Redesigning a Minibinder Against a PTS IIA Component, One Round at a Time

The target is the N-acetylgalactosamine-specific IIA component of a PTS system from Tepidanaerobacter syntrophicus, part of a phosphate relay that bacteria use to import sugars. The binder is a 76-residue helical minibinder.

Target sequence: MHIGYIIIGHGEYSVGMFDAINLILGAQNNIKALTFEINESPDELYSKIIQSIDELNCDYYIIFTDILGGTPYNTAALIAEKDPRIEVITGANLPMLLEAILRRDTTTDLNLLKKIIIENAINGIKINSELIKKSYCETNNVDNEGI
Starting binder sequence: MTEEDRELRELADEMFRRLDAGEDPEDVAERALREFLERIGNSPKSKFRFTALLYVAFGGNPDTEDIFLKFQRLLQ

Predicted structure:
């Protein structure tokens, strides 16, 4: 099963995400980054998405967007309504995208894949002061008990 | 694709395979760290990339996030 990814967001959101992905994982096949600029129409974006799907030529597609209700999301959702091979996930962050890329070549269950990448993305949103309190307690407990 | 890219991807695939097979996550992380240090080495760029792989395998899951925190500190 070959899964294609399209990342779309306002301005250069997708370019920044794609740059980070390439820095961490190296060059990737079957992934496209699309911008949405202030002067671009929804119809132009629609055409870019359709062209990207044709160029990727995969079995299934996930379109990742930056925020719910924006033009990237609305345009992708319209396309997905007409094509059951296409899923849209909005609110994408870098952990979500990294896991999606690392798991797609071994997955046999798209519904499980979508669930895992969303759950782990949400769980990775942390408040640093809460992490520091937890880590301090565990380190001190281990040191005290290991003597 | 560079040789390091391939080796990191093989490490990631092996971590997920072992986790999916039900192996102890701490044992999986220890083996992955040992193989990373032996096969790739610990340059600043390589450590950054491997730390991100550890995060994806362990840090995004509440049951294993403590393993990520432990092993990213050991990598320092």
């Amino acid at each position: 099963m070959h899964i294609g990814y399209i990342i779309i967001g306002h301005g250069e959101y997708s370019v920044g995400m794609f740059d980070a992905i390439n820095l961490i994982l190296g060059a990737q096949n079957n992934i496209k980054a699309l911008t949405f600029e202030i002067n671009e129409s929804p119809d132009e974006l629609y055409s870019k998405i359709i062209q990207s799907i044709d160029e990727l030529n995969c079995d299934y597609y996930i379109i990742f967007t930056d925020i719910l209700g924006g033009t990237p999301y609305n345009t992708a959702a319209l396309i997905a309504e007409k094509d059951p091979r296409i899923e849209v996930i909005t609110g994408a962050n870098l952990p979500m995208l990294l896991e999606a890329i690392l798991r797609r070549d071994t997955t046999t269950d798209l519904n499980l894949l979508k669930k895992i990448i969303i759950e782990n993305a949400i769980n990775g949103i942390k408040i640093n002061s809460e992490l520091i309190k937890k880590s301090y307690c565990e380190t001190n407990n281990v040191d005290n008990e290991g003597i | 694709m560079t040789e390091e890219d391939r080796e990191l991807r093989e490490l990631a695939d092996e971590m997920f395979r072992r986790l999916d097979a039900g192996e102890d996550p701490e044992d999986v992380a220890e083996r992955a760290l040992r193989e990373f240090l032996e096969r790739i080495g610990n340059s600043p760029k390589s450590k950054f990339r491997f730390t991100a792989l550890l995060y994806v395998a362990f840090g995004g899951n509440p049951d294993t996030e403590d393993i990520f925190l432990k092993f990213q500190r050991l990598l320092q």

Every structure and every binding effect described here is computed; none has been measured. The site on the target mixes several kinds of surface. L23, I24, L25, P95, L98 and L102 are greasy, N120 and N123 are polar, and G26, A27, Q28 and K126 lie in loops. Charge comes from E99, R103, D105, K126 and K134. The binder meets this surface mainly with its helices 1, 3 and 4. Each round changes the parent sequence, which is the best design so far, and a variant replaces the parent only if it is predicted to be better.

1. Round 1 makes two swaps in the binder, Y55->L in helix 3 and E65->Y in helix 4. The pair is predicted to bind worse, and the parent sequence stays. In the parent, Y55 lies against target P95, while E65 forms salt bridges with target K126 and K134. The variant has no dependable modelled placement, so its new contacts cannot be read. A likely reason is that tyrosine at 65 carries no negative charge for the two lysines, though the swap at 55 may share the blame.

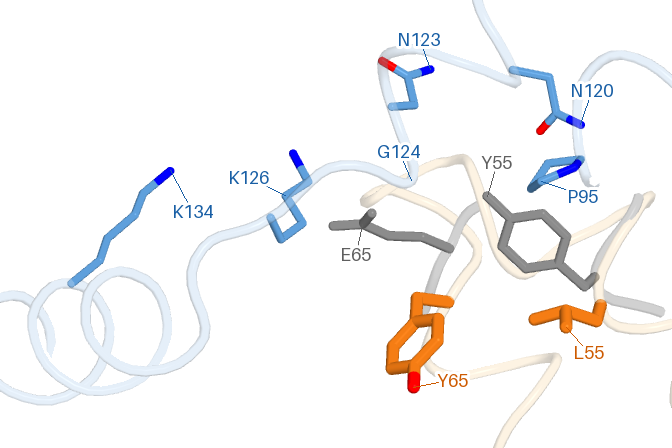
Y55->L and E65->Y near target P95, N120, N123, G124, K126 and K134, with old side chains gray, new ones orange and target residues blue. Throughout, dashed lines are the polar contacts of just the one model drawn; the discussion ignores those that don't recur across predictions.

2. Round 2 pairs D5->E in helix 1 with R49->E in helix 3. The modelled interface deteriorates badly, and the parent sequence is kept. Binder D5 only grazes target L25, G26 and A27. R49 does more: its side chain hydrogen-bonds to the backbone of target L23 and I24 and rests on I24. No trustworthy pose emerges for the variant. Glutamate reverses the charge at 49 and probably cannot stand in for arginine there, but the two swaps are not separated.

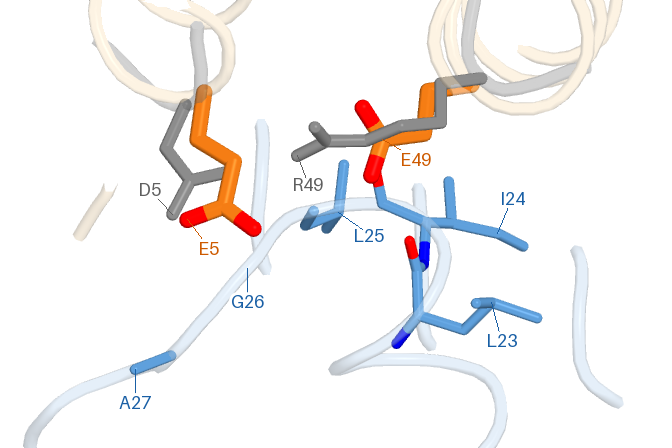
D5->E and R49->E, laid onto the parent's pose, near target L23, I24, L25, G26 and A27.

3. Round 3 changes two helix 1 residues, D5->S and R9->Q. The calculation strongly disfavors the pair, so the parent sequence stands. D5 has only its light touch on target L25, G26 and A27, whereas R9 lies along target L102 and forms a salt bridge with D105. The variant's placement is too uncertain to show what replaces these contacts. Glutamine is polar but uncharged, so losing the pairing with D105 may explain part of the drop.

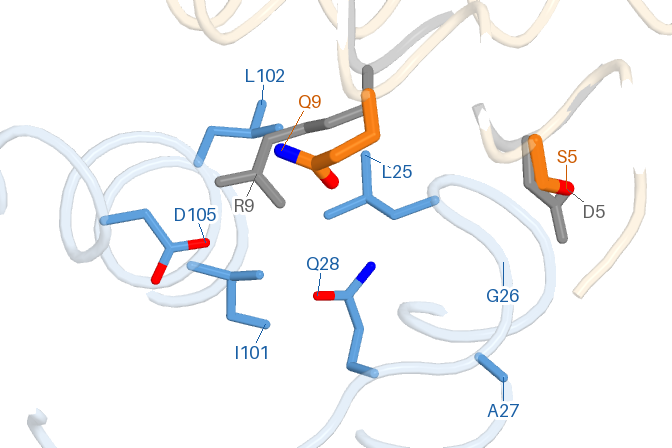
D5->S and R9->Q near target L25, G26, A27, Q28, I101, L102 and D105.

4. Round 4 tries two swaps that keep the charge, R49->K in helix 3 and E65->D in helix 4. Together they are predicted to be very harmful, and the parent sequence does not change. R49 holds the backbone of target L23 and I24, and E65 pairs with target K126 and K134. Again the model cannot place the variant reliably. Since both charges survive, charge alone does not account for the loss. Size may matter, as lysine has a smaller polar head than arginine and aspartate is shorter than glutamate.

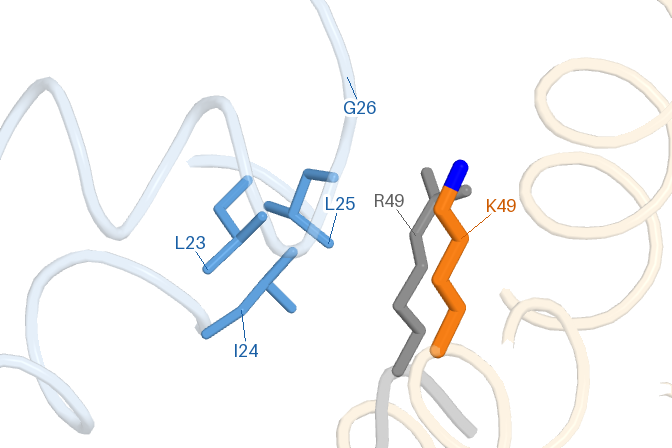
R49->K near target L23, I24, L25 and G26.

5. Round 5 makes a single swap in helix 1, D13->K. It is predicted to be neutral, and the parent sequence is retained. D13 makes only slight contact with target L102. The new lysine rests against target D105 and T106, but no salt bridge with D105 is modelled. That may be why reversing the charge brings no clear gain here.

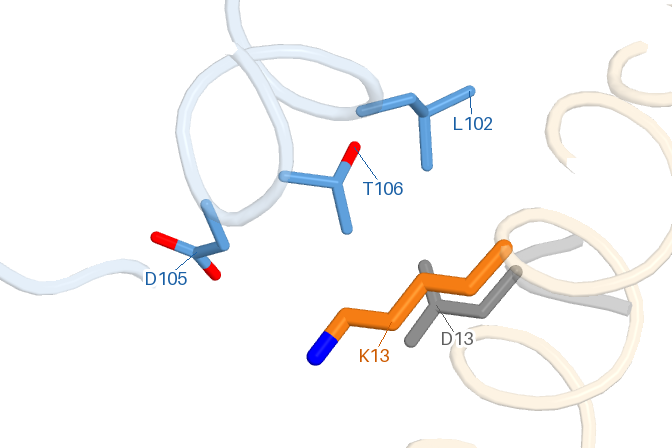
D13->K near target L102, D105 and T106.

6. Round 6 combines Y55->F and G60->L, both in helix 3. The calculation favors the variant, which becomes the new parent sequence. F55 keeps the contact with target P95 that Y55 had. At 60, glycine offered only a backbone hydrogen bond to target N123; leucine instead lies against target P95, E99 and N120. The added greasy surface at 60 is a plausible source of the gain, though the swaps were not tested apart.

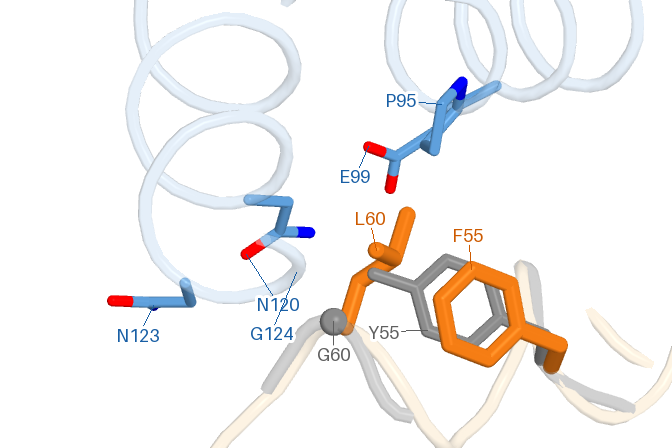
Y55->F and G60->L near target P95, E99, N120, N123 and G124.

7. Round 7 joins D5->E in helix 1 with L60->I in helix 3. The variant is predicted to bind far worse, and the parent sequence holds. D5 still just brushes target L25, G26 and A27, while L60 covers P95, E99 and N120. The variant has no dependable pose. Isoleucine is as greasy as leucine, so a loss of greasiness cannot be the cause; the longer acid at 5 or the different shape at 60 could be.

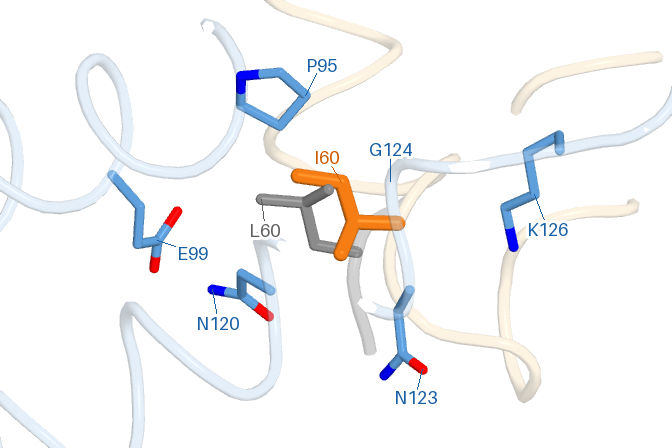
L60->I near target P95, E99, N120, N123, G124 and K126.

8. Round 8 swaps one positive residue for another in helix 3, K45->R. The predicted effect is negligible, and the parent sequence is not replaced. K45 has no lasting contact with the target, and R45 does little more than skim target L23. With the charge unchanged and so little contact on either side, a flat result is unsurprising.

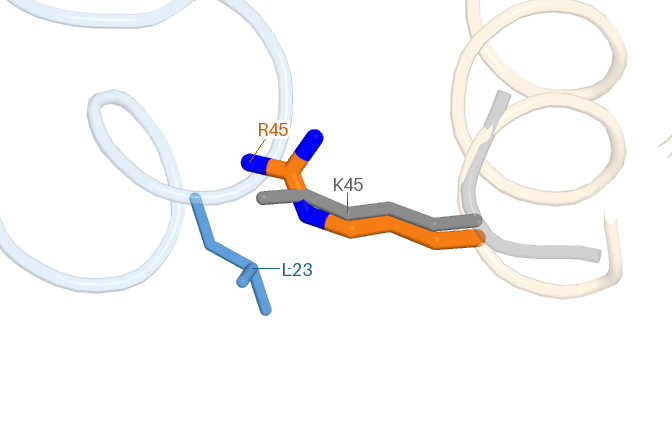
K45->R near target L23.

9. Round 9 pairs F16->L in helix 1 with S43->T in a loop. The modelled interface improves, and both swaps carry forward into the new parent sequence. L16 covers the same target residues as F16 did, L102 and R103, while position 43 has no steady contact before or after. Elsewhere, binder A12 now meets target L102, F55 reaches G124 and the backbone of G59 hydrogen-bonds to K126, while F48 loses I24. The smaller leucine may let helix 1 sit better, but the contacts do not prove it.

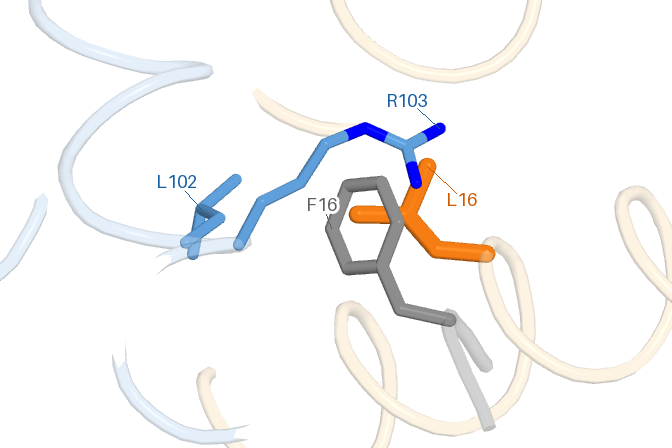
F16->L near target L102 and R103.

10. Round 10 returns to D13->K in helix 1, now on the changed parent. This time the swap is predicted to be helpful, and it joins the parent sequence. D13 had only a glancing contact with target L102, whereas K13 forms a salt bridge with target D105. Binder L53 also gains I24 and L25, and F55 gains K126, while R9 and V56 each give up L102. The opposite charges of K13 and D105 offer a simple reason for the gain, and the same swap showed none when that salt bridge was absent.

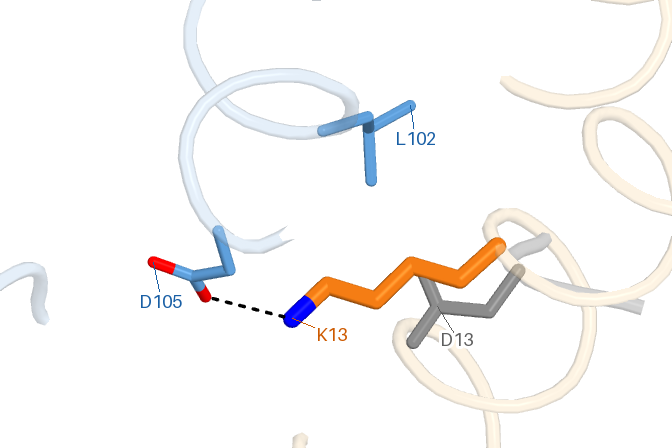
D13->K near target L102 and D105.

11. Round 11 makes two swaps in helix 1, A12->I and D20->M. The calculation disfavors them heavily, and the parent sequence remains. I12 still touches target L102, as A12 did. D20, however, had a salt bridge with target R103, and M20 has no steady contact. Binder L16 loses both L102 and R103, and L53 loses I24, though V56 gains L102. Losing the negative charge opposite R103 probably hurts, but the bulkier residue at 12 may contribute.

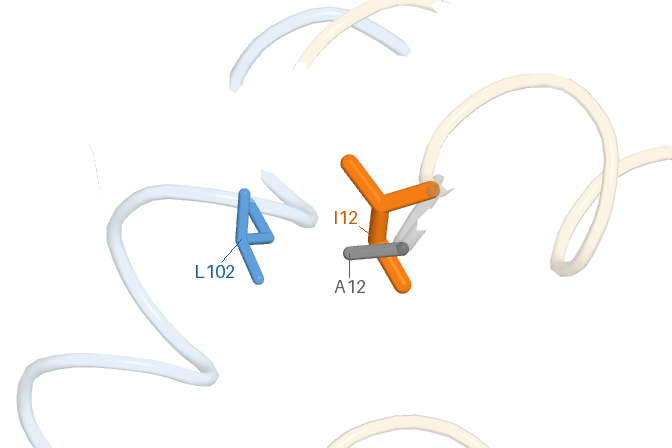
A12->I near target L102.

12. Round 12 combines R49->W in helix 3 with P62->H in the loop after it. The prediction falls sharply, leaving the parent sequence in place. R49 binds the backbone of target L23 and I24, and P62 lies against target N123. No pose of the variant can be trusted. Tryptophan is large and aromatic but uncharged, with far less hydrogen-bonding capacity than arginine, which may be what fails, although P62->H could also play a part.

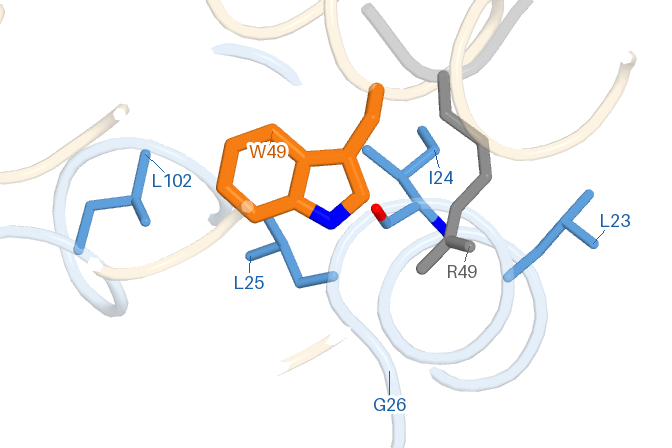
R49->W near target L23, I24, L25, G26 and L102.

13. Round 13 tests A52->I alone in helix 3. It is predicted to be harmful, and the parent sequence survives. Both alanine and isoleucine rest on target I24, so the direct contact is kept. What disappears is nearby: F55 no longer meets target K126, and the backbone of G59 loses its hydrogen bond to K126. The extra bulk of isoleucine may disturb a close fit.

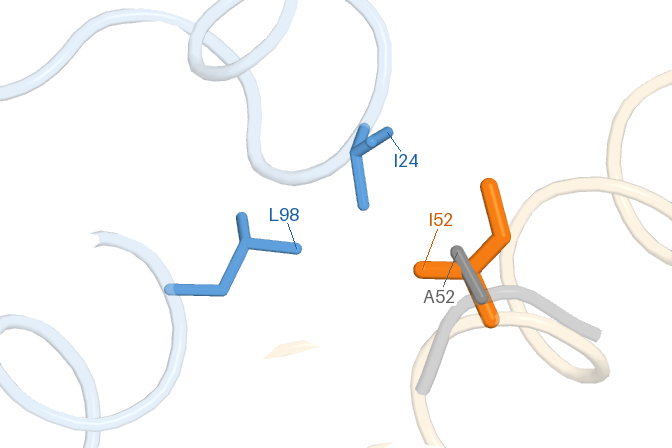
A52->I near target I24 and L98.

14. Round 14 makes one swap in helix 1, D20->P. The modelled interface deteriorates greatly, and the parent sequence stays as it was. The salt bridge between D20 and target R103 is gone, and P20 has no steady contact in its place. Binder L53 also loses I24 and L25, and F55 loses G124. Losing the negative charge is again the likely reason, although proline also tends to disrupt helices.

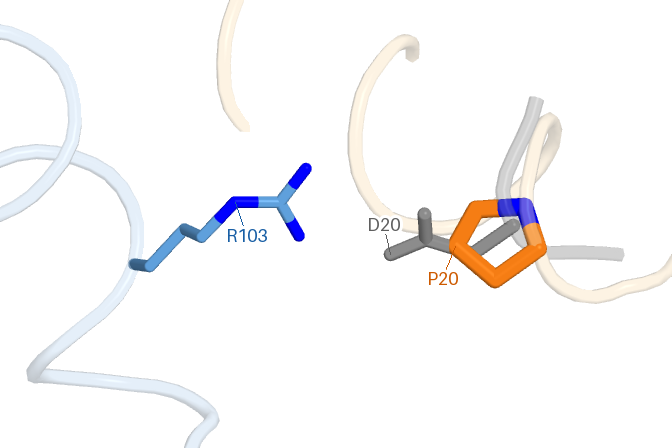
D20->P near target R103.

15. Round 15 places a shorter polar residue in helix 1 with R9->N. The variant is predicted to bind better and becomes the parent sequence. By this stage R9 merely skims target L25, A27, Q28, L102 and D105. The side chain of N9 instead hydrogen-bonds to the backbone of L25 and also bonds to Q28. A small polar group seems to suit this spot, perhaps because K13 already supplies the positive charge for D105.

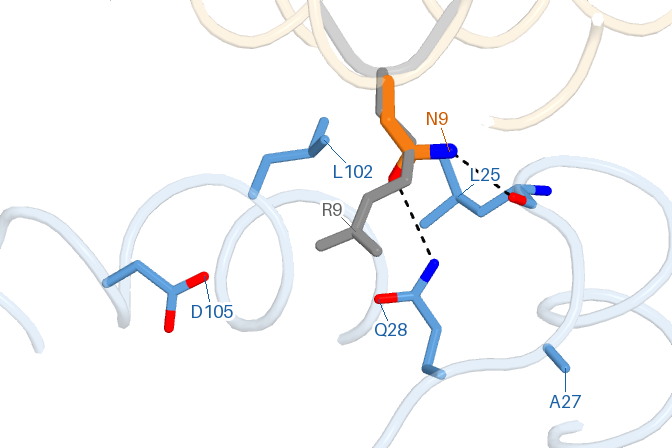
R9->N near target L25, A27, Q28, L102 and D105.

16. Round 16 swaps L60->I in helix 3 and R73->L in helix 4. The pair is disfavored by the calculation, so the parent sequence is unchanged. L60 lies on target P95 and N120, and its backbone hydrogen-bonds to N123. I60 keeps N120, touches N123, and shifts its backbone bond to K126, but loses P95. Position 73 has no steady contact either way, and binder L16 loses R103. The lost cover over P95 may matter, though R73->L is not ruled out.

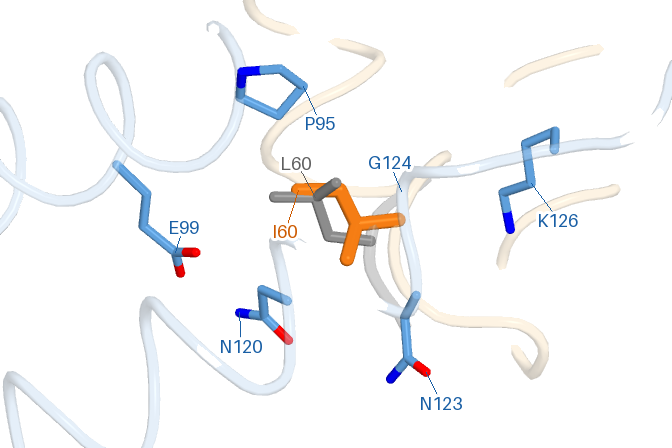
L60->I near target P95, E99, N120, N123, G124 and K126.

17. Round 17 makes D5->S alone in helix 1. The predicted change is too small to count, and the parent sequence is kept. D5 rests on target G26, while S5 only lightly meets L25 and G26. This suggests that a negative charge at 5 is not essential, as no positive partner is modelled for it.

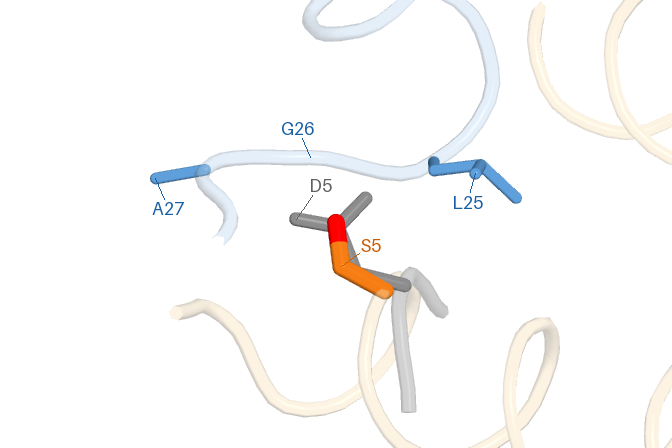
D5->S near target L25, G26 and A27.

18. Round 18 pairs R49->A in helix 3 with E65->L in helix 4. The variant is predicted to bind worse, and the parent sequence is not displaced. A49 still touches target I24 but has no side-chain hydrogen bonds for the backbone of L23 and I24. L65 still covers K126 but cannot form the salt bridge that E65 made. The backbone bonds from G59 to K126 and from L60 to N123 also vanish, while D5 gains L25. Lost polar and charged pairing is the likely cause, shared in unknown proportion.

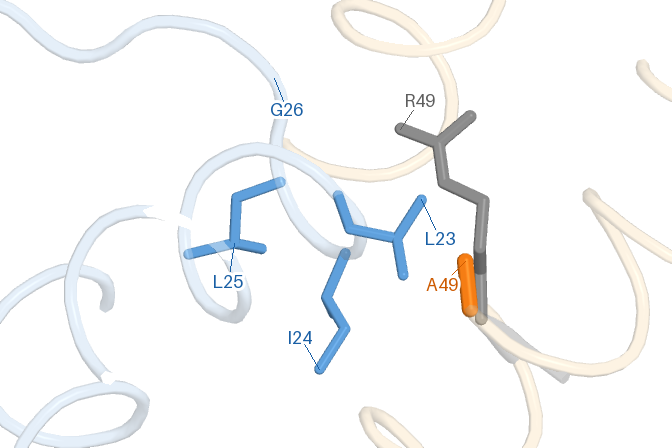
R49->A near target L23, I24, L25 and G26.

The best design overall is therefore the one from round 15. It is predicted to be far better than the starting design and carries R9->N, D13->K, F16->L, S43->T, Y55->F and G60->L.

Best binder sequence: MTEEDRELNELAKEMLRRLDAGEDPEDVAERALREFLERIGNTPKSKFRFTALLFVAFGLNPDTEDIFLKFQRLLQ

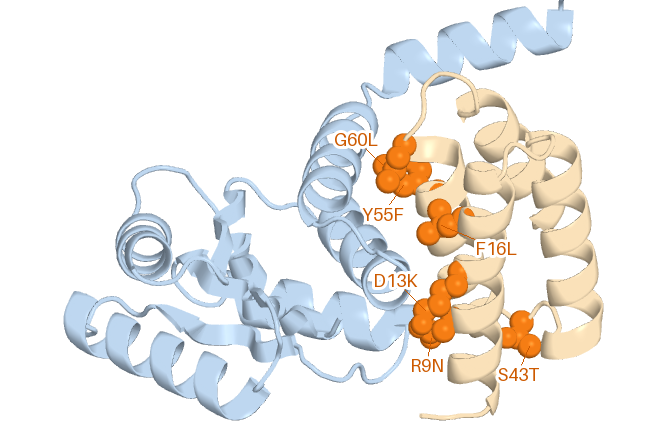
The whole complex of the best design, with the target pale blue, the binder pale orange and the side chains that differ from the start shown as orange spheres.

What this target wants, as far as the predictions go, is a greasy core framed by well-matched polar and charged contacts. In helix 3, they favor arginine at 49 for the backbone of L23 and I24; glutamate, lysine, tryptophan and alanine all lose there, though always alongside another swap. F48, L53 and V56 supply greasy contacts but were never varied. An aromatic residue at 55 and leucine at 60 suit the surface around P95, while leucine at 55 and isoleucine at 60 appear only in losing pairs. Alanine at 52 should stay small.

In helix 1, the predictions favor an acid at 20 facing R103, lysine at 13 facing D105, leucine at 16 over L102 and R103, and asparagine at 9 beside L25 and Q28. The gain at 16 came together with S43->T, and the gains at 13 and 9 may depend on the changes made before them. Position 5 tolerates serine, but glutamate there appears only in losing pairs. In helix 4, glutamate at 65 answers K126, and tyrosine, aspartate and leucine all lose, again in pairs. The main things to avoid are leaving R103 or K126 without an acidic partner, giving up the arginine at 49, and adding bulk where alanine already fits.